Designing a Minibinder for a Solirubrobacter Receiver Domain

How can a small helical protein grip a mostly oily surface that also carries charges, amides and loop backbone? Covering hydrocarbon releases water favorably, but covering a polar group has a cost unless it finds a new partner. That was the problem posed by this site on a response regulator receiver domain-containing protein from Solirubrobacter.

The target sequence was: MPRVLIADDDPVMRMLLTAVVDNDPALELVGAAEDAPQAVELARQHGPDVVLLDVEMPGGGGPHAAREIKRLSPTTRVLALSAHATGEQRDAMETAGADGYVVKGTPPAEVAKALRGH

The starting binder, 80 residues long, was: EEEEEEEEGEGEDDEKRIRRRVSRELQRLAAEVFRYMRDGDKRKAKEALDELKEALEENSEYAPPSHILFYEMMAEFLAQ

Predicted structure:
């Protein structure tokens, strides 16, 4: 059962993503971070199998958090969550080691599939 | 007696006050949908989602994109 960490500074997005994870019996939510430093700390603390990480967190913290999480645990999958598929943001996350991308607005079932690793 | 909760705003302060009030109301409604979803009560979750939809339409000038996204994704989720 994949253990999931989500990170997004928007409380409404955190509720939405929590609901997606909670309604999939194959997934377990282990934490929900409000910013990049908290995402890294919760990843260190909980050792998630997959992190869904908002690229649009303030201060450009998404790529930094992705890089640190991959450094701490190379086998942890990092999925970038973005409202737009911009080349610059995608390049930064890819360079930081992101393993995939999820566009905001993706149907919940497809988000859950990405988290499971399908 | 002077009302302690009244804040005299100069144009922009009034708009910020309205935006905060709308944001809190929309977040409260979103939390209600979330709670019913977590409880597994799809009927009440759908009713709460309809309430959120009405609030989004009534407050379209101030509705943050994340609340619109929340509505759309929850509607998709509950349609399954």
């Amino acid at each position: 059962m994949p253990r999931v960490l989500i990170a997004d500074d928007d409380p409404v997005m955190r509720m939405l993503l929590t609901a997606v994870v909670d309604n999939d019996p194959a997934l377990e939510l282990v934490g929900a971070a409000e910013d990049a430093p908290q995402a890294v700390e919760l990843a260190r603390q909980h050792g998630p199998d997959v992190v869904l990480l908002d690229v649009e967190m303030p201060g450009g913290g998404g790529p930094h958090a992705a890089r640190e999480i991959k450094r701490l645990s190379p086998t942890t999958r990092v999925l970038a969550l973005s409202a737009h598929a911009t080349g610059e943001q995608r390049d930064a996350m890819e360079t930081a080691g992101a393993d995939g991308y999820v566009v905001k607005g993706t149907p919940p079932a497809e988000v859950a599939k990405a988290l499971r690793g399908h | 007696e002077e009302e302690e909760e009244e804040e005299e705003g100069e144009g922009e302060d009034d708009e910020k006050r309205i935006r905060r009030r709308v944001s809190r109301e929309l977040q409260r409604l979103a939390a209600e949908v979330f709670r019913y979803m977590r409880d597994g009560d799809k009927r009440k979750a759908k009713e709460a989602l309809d309430e959120l939809k009405e609030a989004l339409e009534e407050n379209s000038e101030y509705a943050p994109p994340s609340h619109i996204l929340f509505y759309e994704m929850m509607a998709e989720f509950l349609a399954q």

All structures and binding outcomes here were computed, and none was measured.

At the start, the binder's first helix set Q27 against target P11, and F34 against target M15, T18 and A19. Its third helix laid L69, F70, M73 and F77 across a surface that included target M13, L16 and P108, while binder S66 hydrogen-bonded to target D10. In each round, a script made replacements in the running best.

Round one tried M73N, in the third helix, and predicted binding was stronger. The methionine had rested on target L16 and P108, whereas asparagine met P107 and hydrogen-bonded to the backbone of G105. The binder also shifted, bringing its A30 onto target V12, M15 and L16 and losing, among other contacts, the bond to target D10. An amide suits exposed backbone, but the gain may also have come from the shift. M73N was carried forward.

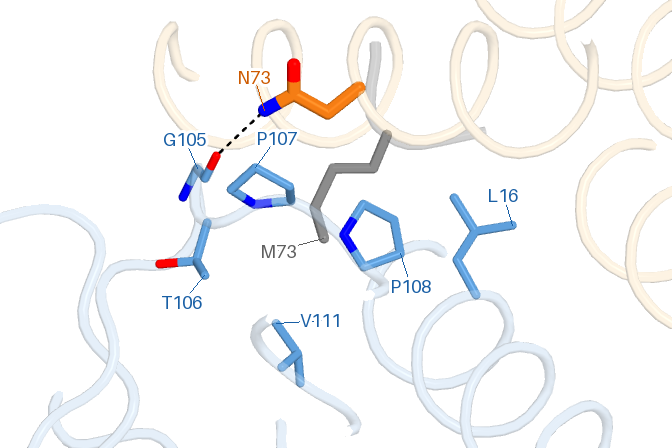
M73N is shown with the old side chain gray, the new one orange, and target residues including L16, G105 and P107 blue. Throughout, dashed lines are the polar contacts of just the one model drawn; a bond that most other predictions lack is treated as absent in the text.

Round two combined V33Y, L52F and F70Q, one in each helix, and the modelled interaction became far weaker. Binder V33 had touched target L16, binder L52 had only grazed the site, and binder F70 had lain among target M13, L16, L17, K104 and P108. The variant could not be placed reliably. Losing that ring was a plausible cause, but so was crowding from the two larger residues.

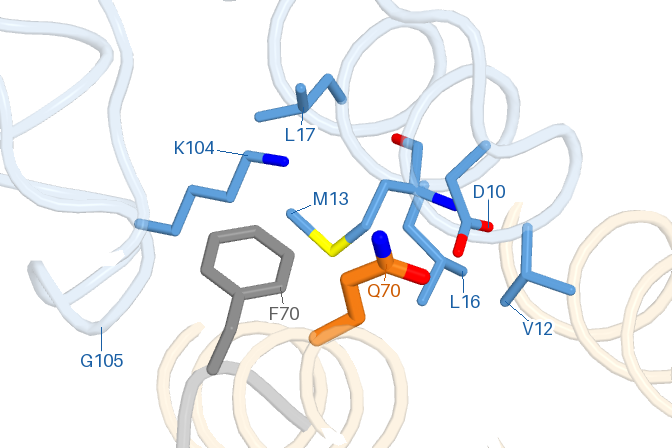
F70Q is shown near target M13, L16, L17 and K104, with the variant laid onto the earlier design's pose.

Round three, L69I in the third helix, was predicted to be harmless. Both isomers touched target G105, so moving the branch apparently mattered little, although binder Y71 lost contact with target M13. Leucine stayed.

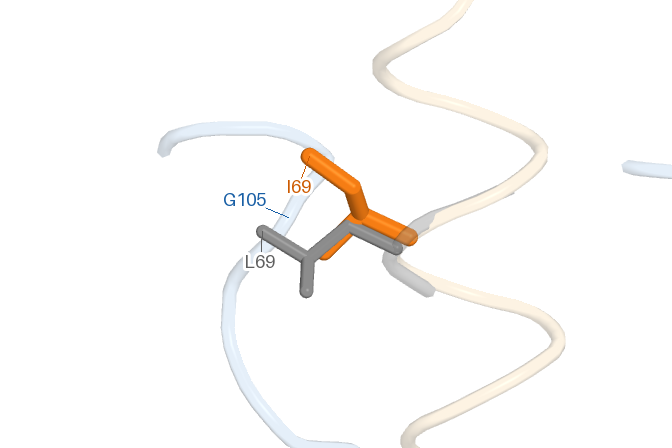
L69I is shown beside target G105.

In round four, F34Y left predicted binding about the same. The ring kept its contacts with target M15, T18, A19 and D22, and the tyrosine hydrogen-bonded to D22. However, binder R38 lost its salt bridge to that same aspartate, so one polar interaction may simply have displaced another. The replacement was not kept.

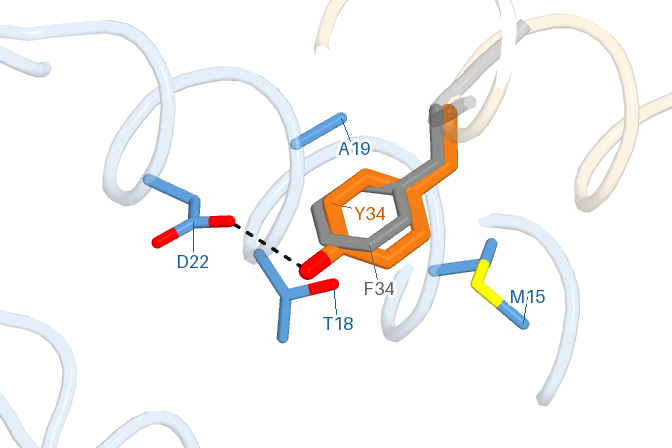
F34Y is shown with target M15, T18, A19 and D22.

Round five brought F34M, L69K and Y71E, which together were predicted to destabilize the complex greatly. No dependable binding arrangement emerged. Binder Y71, in the third helix, had covered target V12, M13 and L16, poor company for a carboxylate. Yet the binder also lost its ring at 34 and gained a charge at 69, so no single replacement could be blamed.

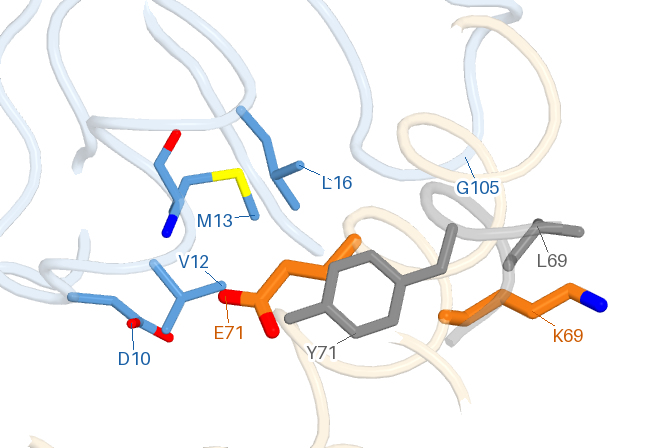
Y71E and L69K are shown with target V12, M13, L16 and G105.

Round six tested F70K alone, and predicted binding was far weaker. The phenylalanine had nestled against target M13, L16 and L17, and with lysine there was no convincing placement. Burying a charge among those oily side chains, near the target's positive K104, was probably too costly. F70 stayed.

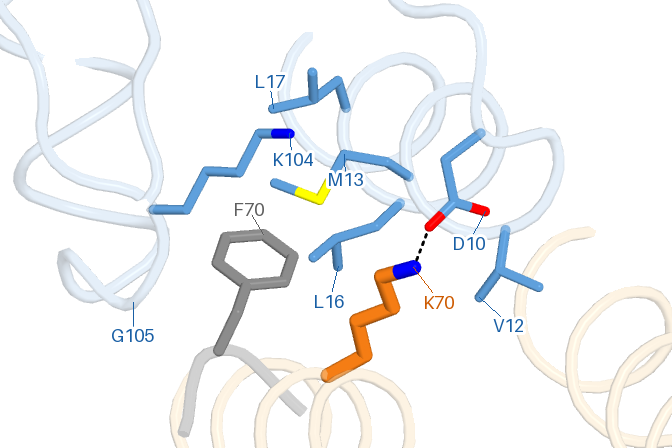
F70K is shown among target M13, L16, L17 and K104.

Round seven made F77I, late in the third helix, and the modelled interaction got much stronger. The ring had lain on target P108 and A109, while isoleucine kept P108 and reached V20 and N23. The binder shifted again: its A30 left the interface, its A31 met target M15, and its S66 regained the bond to target D10. A compact, branched side chain seemed to fit better between the target's helix and loop. F77I joined the running best.

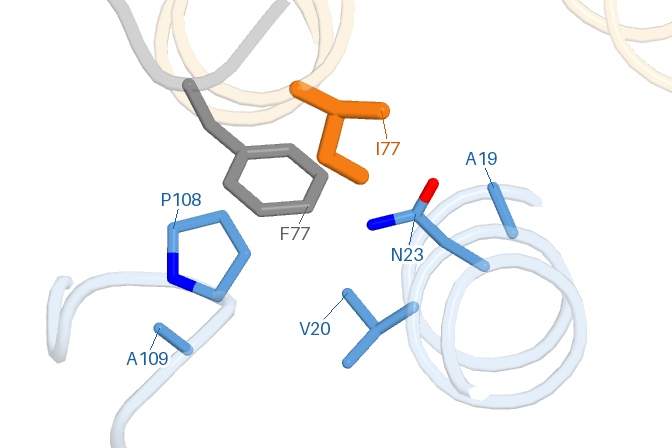
F77I is shown with target V20, N23, P108 and A109.

Round eight, Q27E, scored about level with the running best. Glutamine had leaned on target P11 and V12, and glutamate merely brushed them, suggesting that this contact contributed little. The running best was unchanged.

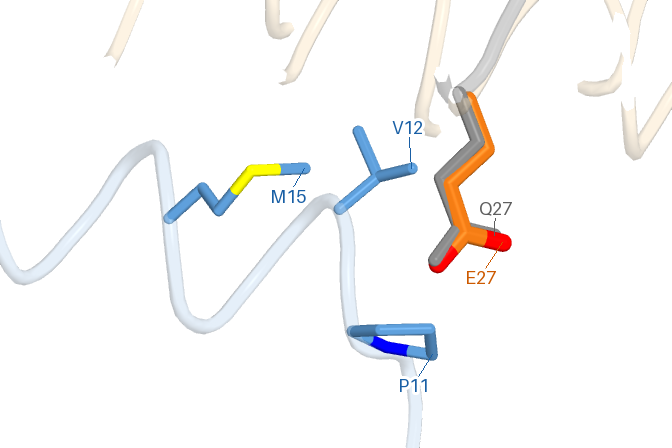
Q27E is shown near target P11, V12 and M15.

Round nine combined Q27E, M37F and L69I, and the set was predicted to stabilize the complex. Binder M37, in the first helix, had made no lasting contact, but phenylalanine reached target A19, D22 and N23. Binder E27 lay on target P11 and V12, binder I69 touched target G105 as well as K104, and binder N73 gained a hydrogen bond to the backbone of target T106. The ring's added coverage was an appealing explanation, since the other replacements had each been neutral earlier, but M37F was never tested alone. All three were carried forward.

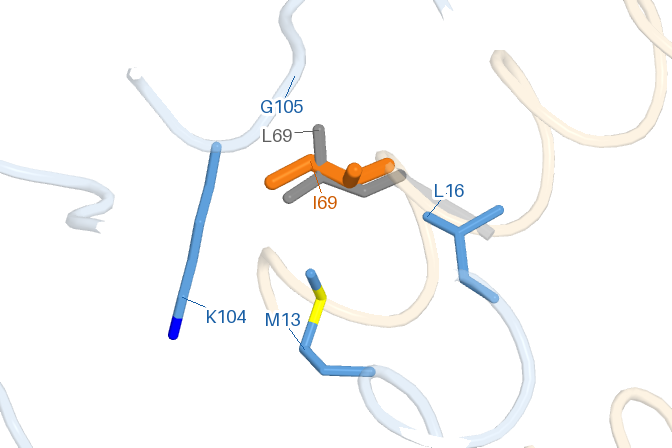
L69I is shown with target M13, L16, K104 and G105.

In round ten, I69Y made no appreciable difference to predicted binding. Tyrosine touched target K104 and G105 just as isoleucine had, so there appeared to be room for a ring but no reward for it. Isoleucine stayed.

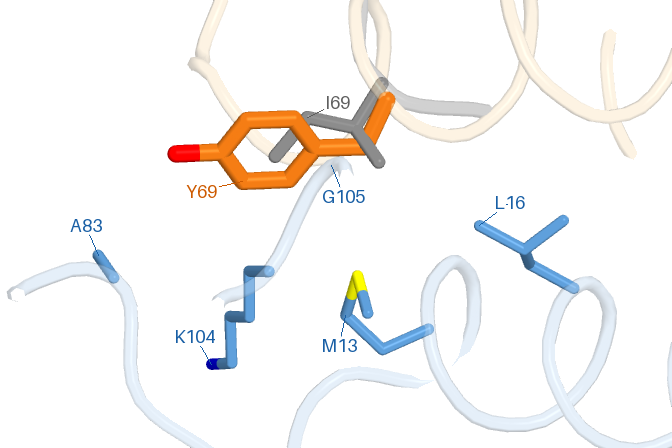
I69Y is shown with target residues including A83, K104 and G105.

Round eleven, I77H, was predicted to be very harmful. Histidine hydrogen-bonded to target N23 and kept P108, but gave up the isoleucine's contacts with A19 and V20. Binder N73 also lost its backbone bond. The new polar interaction apparently could not repay the lost packing, and the variant was dropped.

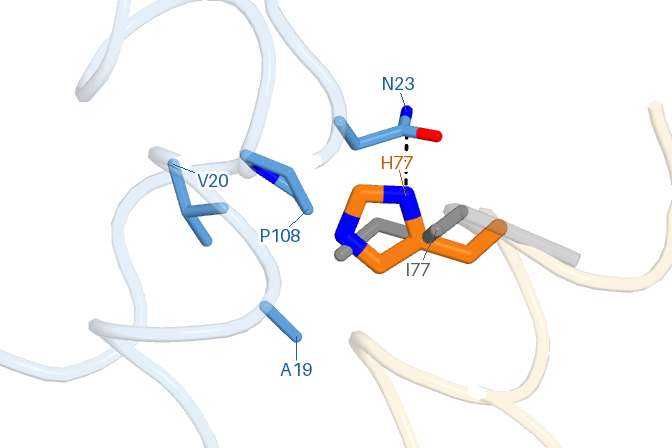
I77H is shown with target A19, V20, N23 and P108.

Round twelve tried I77G, which was far inferior by the score. Glycine had no side chain to offer target A19, V20, N23 and P108, and the binder's position became uncertain. An emptied hollow and a less stable helix could both have contributed.

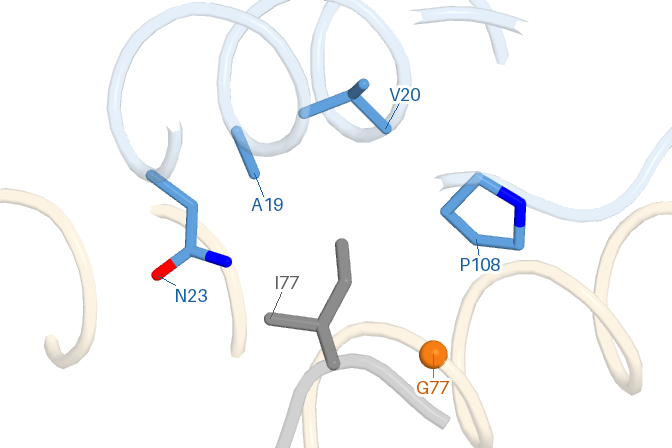
I77G is shown against target A19, V20, N23 and P108.

Round thirteen restored methionine with N73M, and the modelled interaction was essentially unchanged. Methionine kept target L16 and P108 and touched G105, without the hydrogen bond to T106. The earlier advantage of asparagine therefore seemed to depend on its surroundings, which had since changed. The running best retained N73.

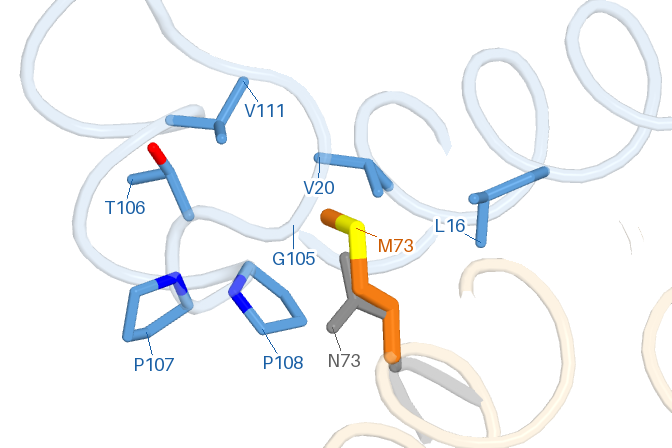
N73M is shown with target L16, G105, T106 and P108.

Round fourteen introduced E27W, E76W and I77S, and predicted binding was much weaker. Binder E27 had touched target P11 and V12, and binder E76 had touched target P108, but the variant gave no trustworthy contacts for comparison. A small polar residue at 77 fitted the pattern of earlier losses there, though either bulky tryptophan might have added to the damage.

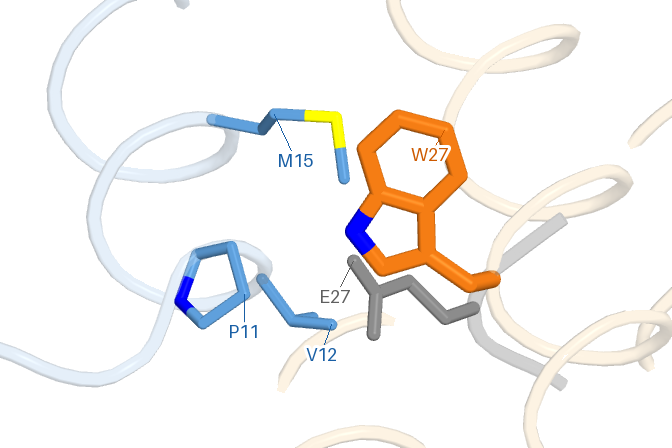
E27W is shown near target P11, V12 and M15.

In round fifteen, E32R, N73T and A75R were together predicted to be harmless. Binder positions 32 and 75, in the first and third helices, had no consistent target contact before or after. Threonine still met target L16 and P108 without the backbone bond, again suggesting that this bond was dispensable. None was kept.

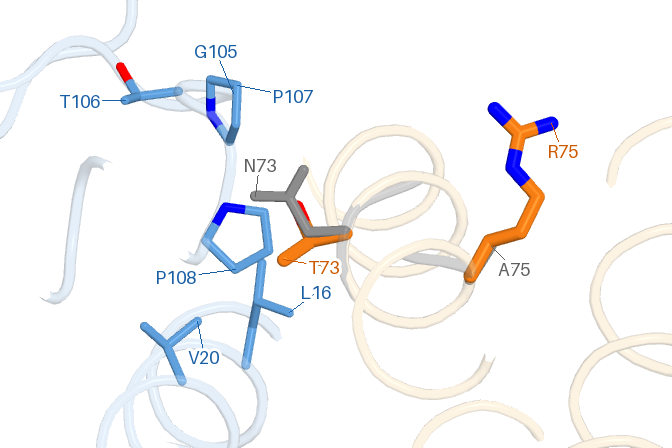
N73T and A75R are shown with target L16, T106 and P108.

Round sixteen reversed a charge with E27K, and predicted binding held steady. Lysine lay on target P11 and V12 as glutamate had, and those uncharged partners presumably cared little about the sign. Glutamate stayed.

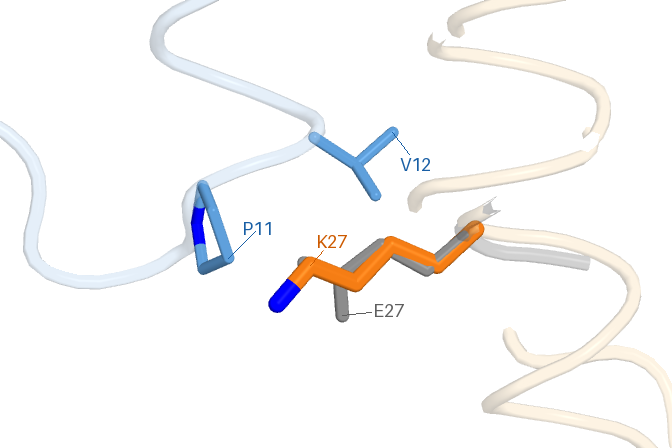
E27K is shown beside target P11 and V12.

Round seventeen combined E27W, N73E and I77M, which were predicted to destabilize the complex severely. Tryptophan added target M15, and methionine kept all the isoleucine's partners. Glutamate stayed on target L16 and P108 but lacked the bond to T106. Binder F37 also lost target D22, and binder Q80 lost a hydrogen bond to target N23. These modest changes did not readily explain so large a drop, although a carboxylate on an oily surface might have contributed.

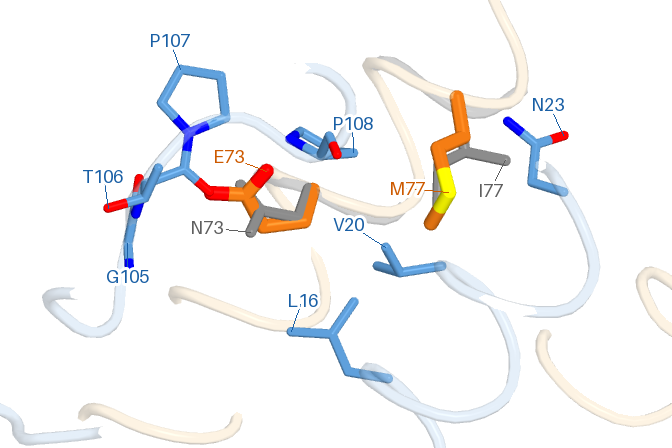
I77M and N73E are shown with target L16, V20, N23, T106 and P108.

The overall best was therefore the design from round nine, carrying Q27E, M37F, L69I, M73N and F77I. It was far superior to the start by the score, and its interface was predicted with confidence.

Its sequence was: EEEEEEEEGEGEDDEKRIRRRVSRELERLAAEVFRYFRDGDKRKAKEALDELKEALEENSEYAPPSHIIFYENMAEILAQ

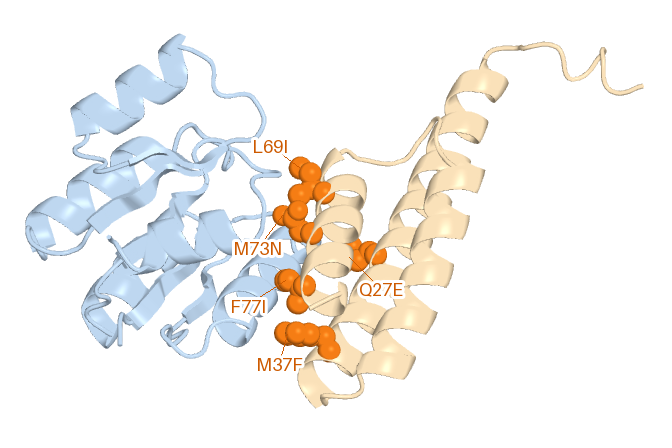
The whole final complex is shown with the target pale blue, the binder pale orange, and side chains that differ from the start as orange spheres.

What, then, did this target want? The predictions favored two binder helices covering its oily stretch from V12 to V20. At the center they favored phenylalanine at binder position 70, against target V12, M15 and L16, and a compact, branched hydrophobic residue, isoleucine, at 77, between target V20 and P108. In the best model, binder rings at 34 and 37 extended the coverage, binder M74 lay on target L16 and A19, and binder S66 and Q80 hydrogen-bonded to target D10 and N23 at either end.

The predictions allowed more freedom elsewhere on the binder: either charge at 27, leucine, isoleucine or tyrosine at 69, and, in the later designs, uncharged asparagine, threonine or methionine at 73. They argued against putting a charge at 70, removing the side chain at 77, or trading its hydrophobic packing for a hydrogen bond.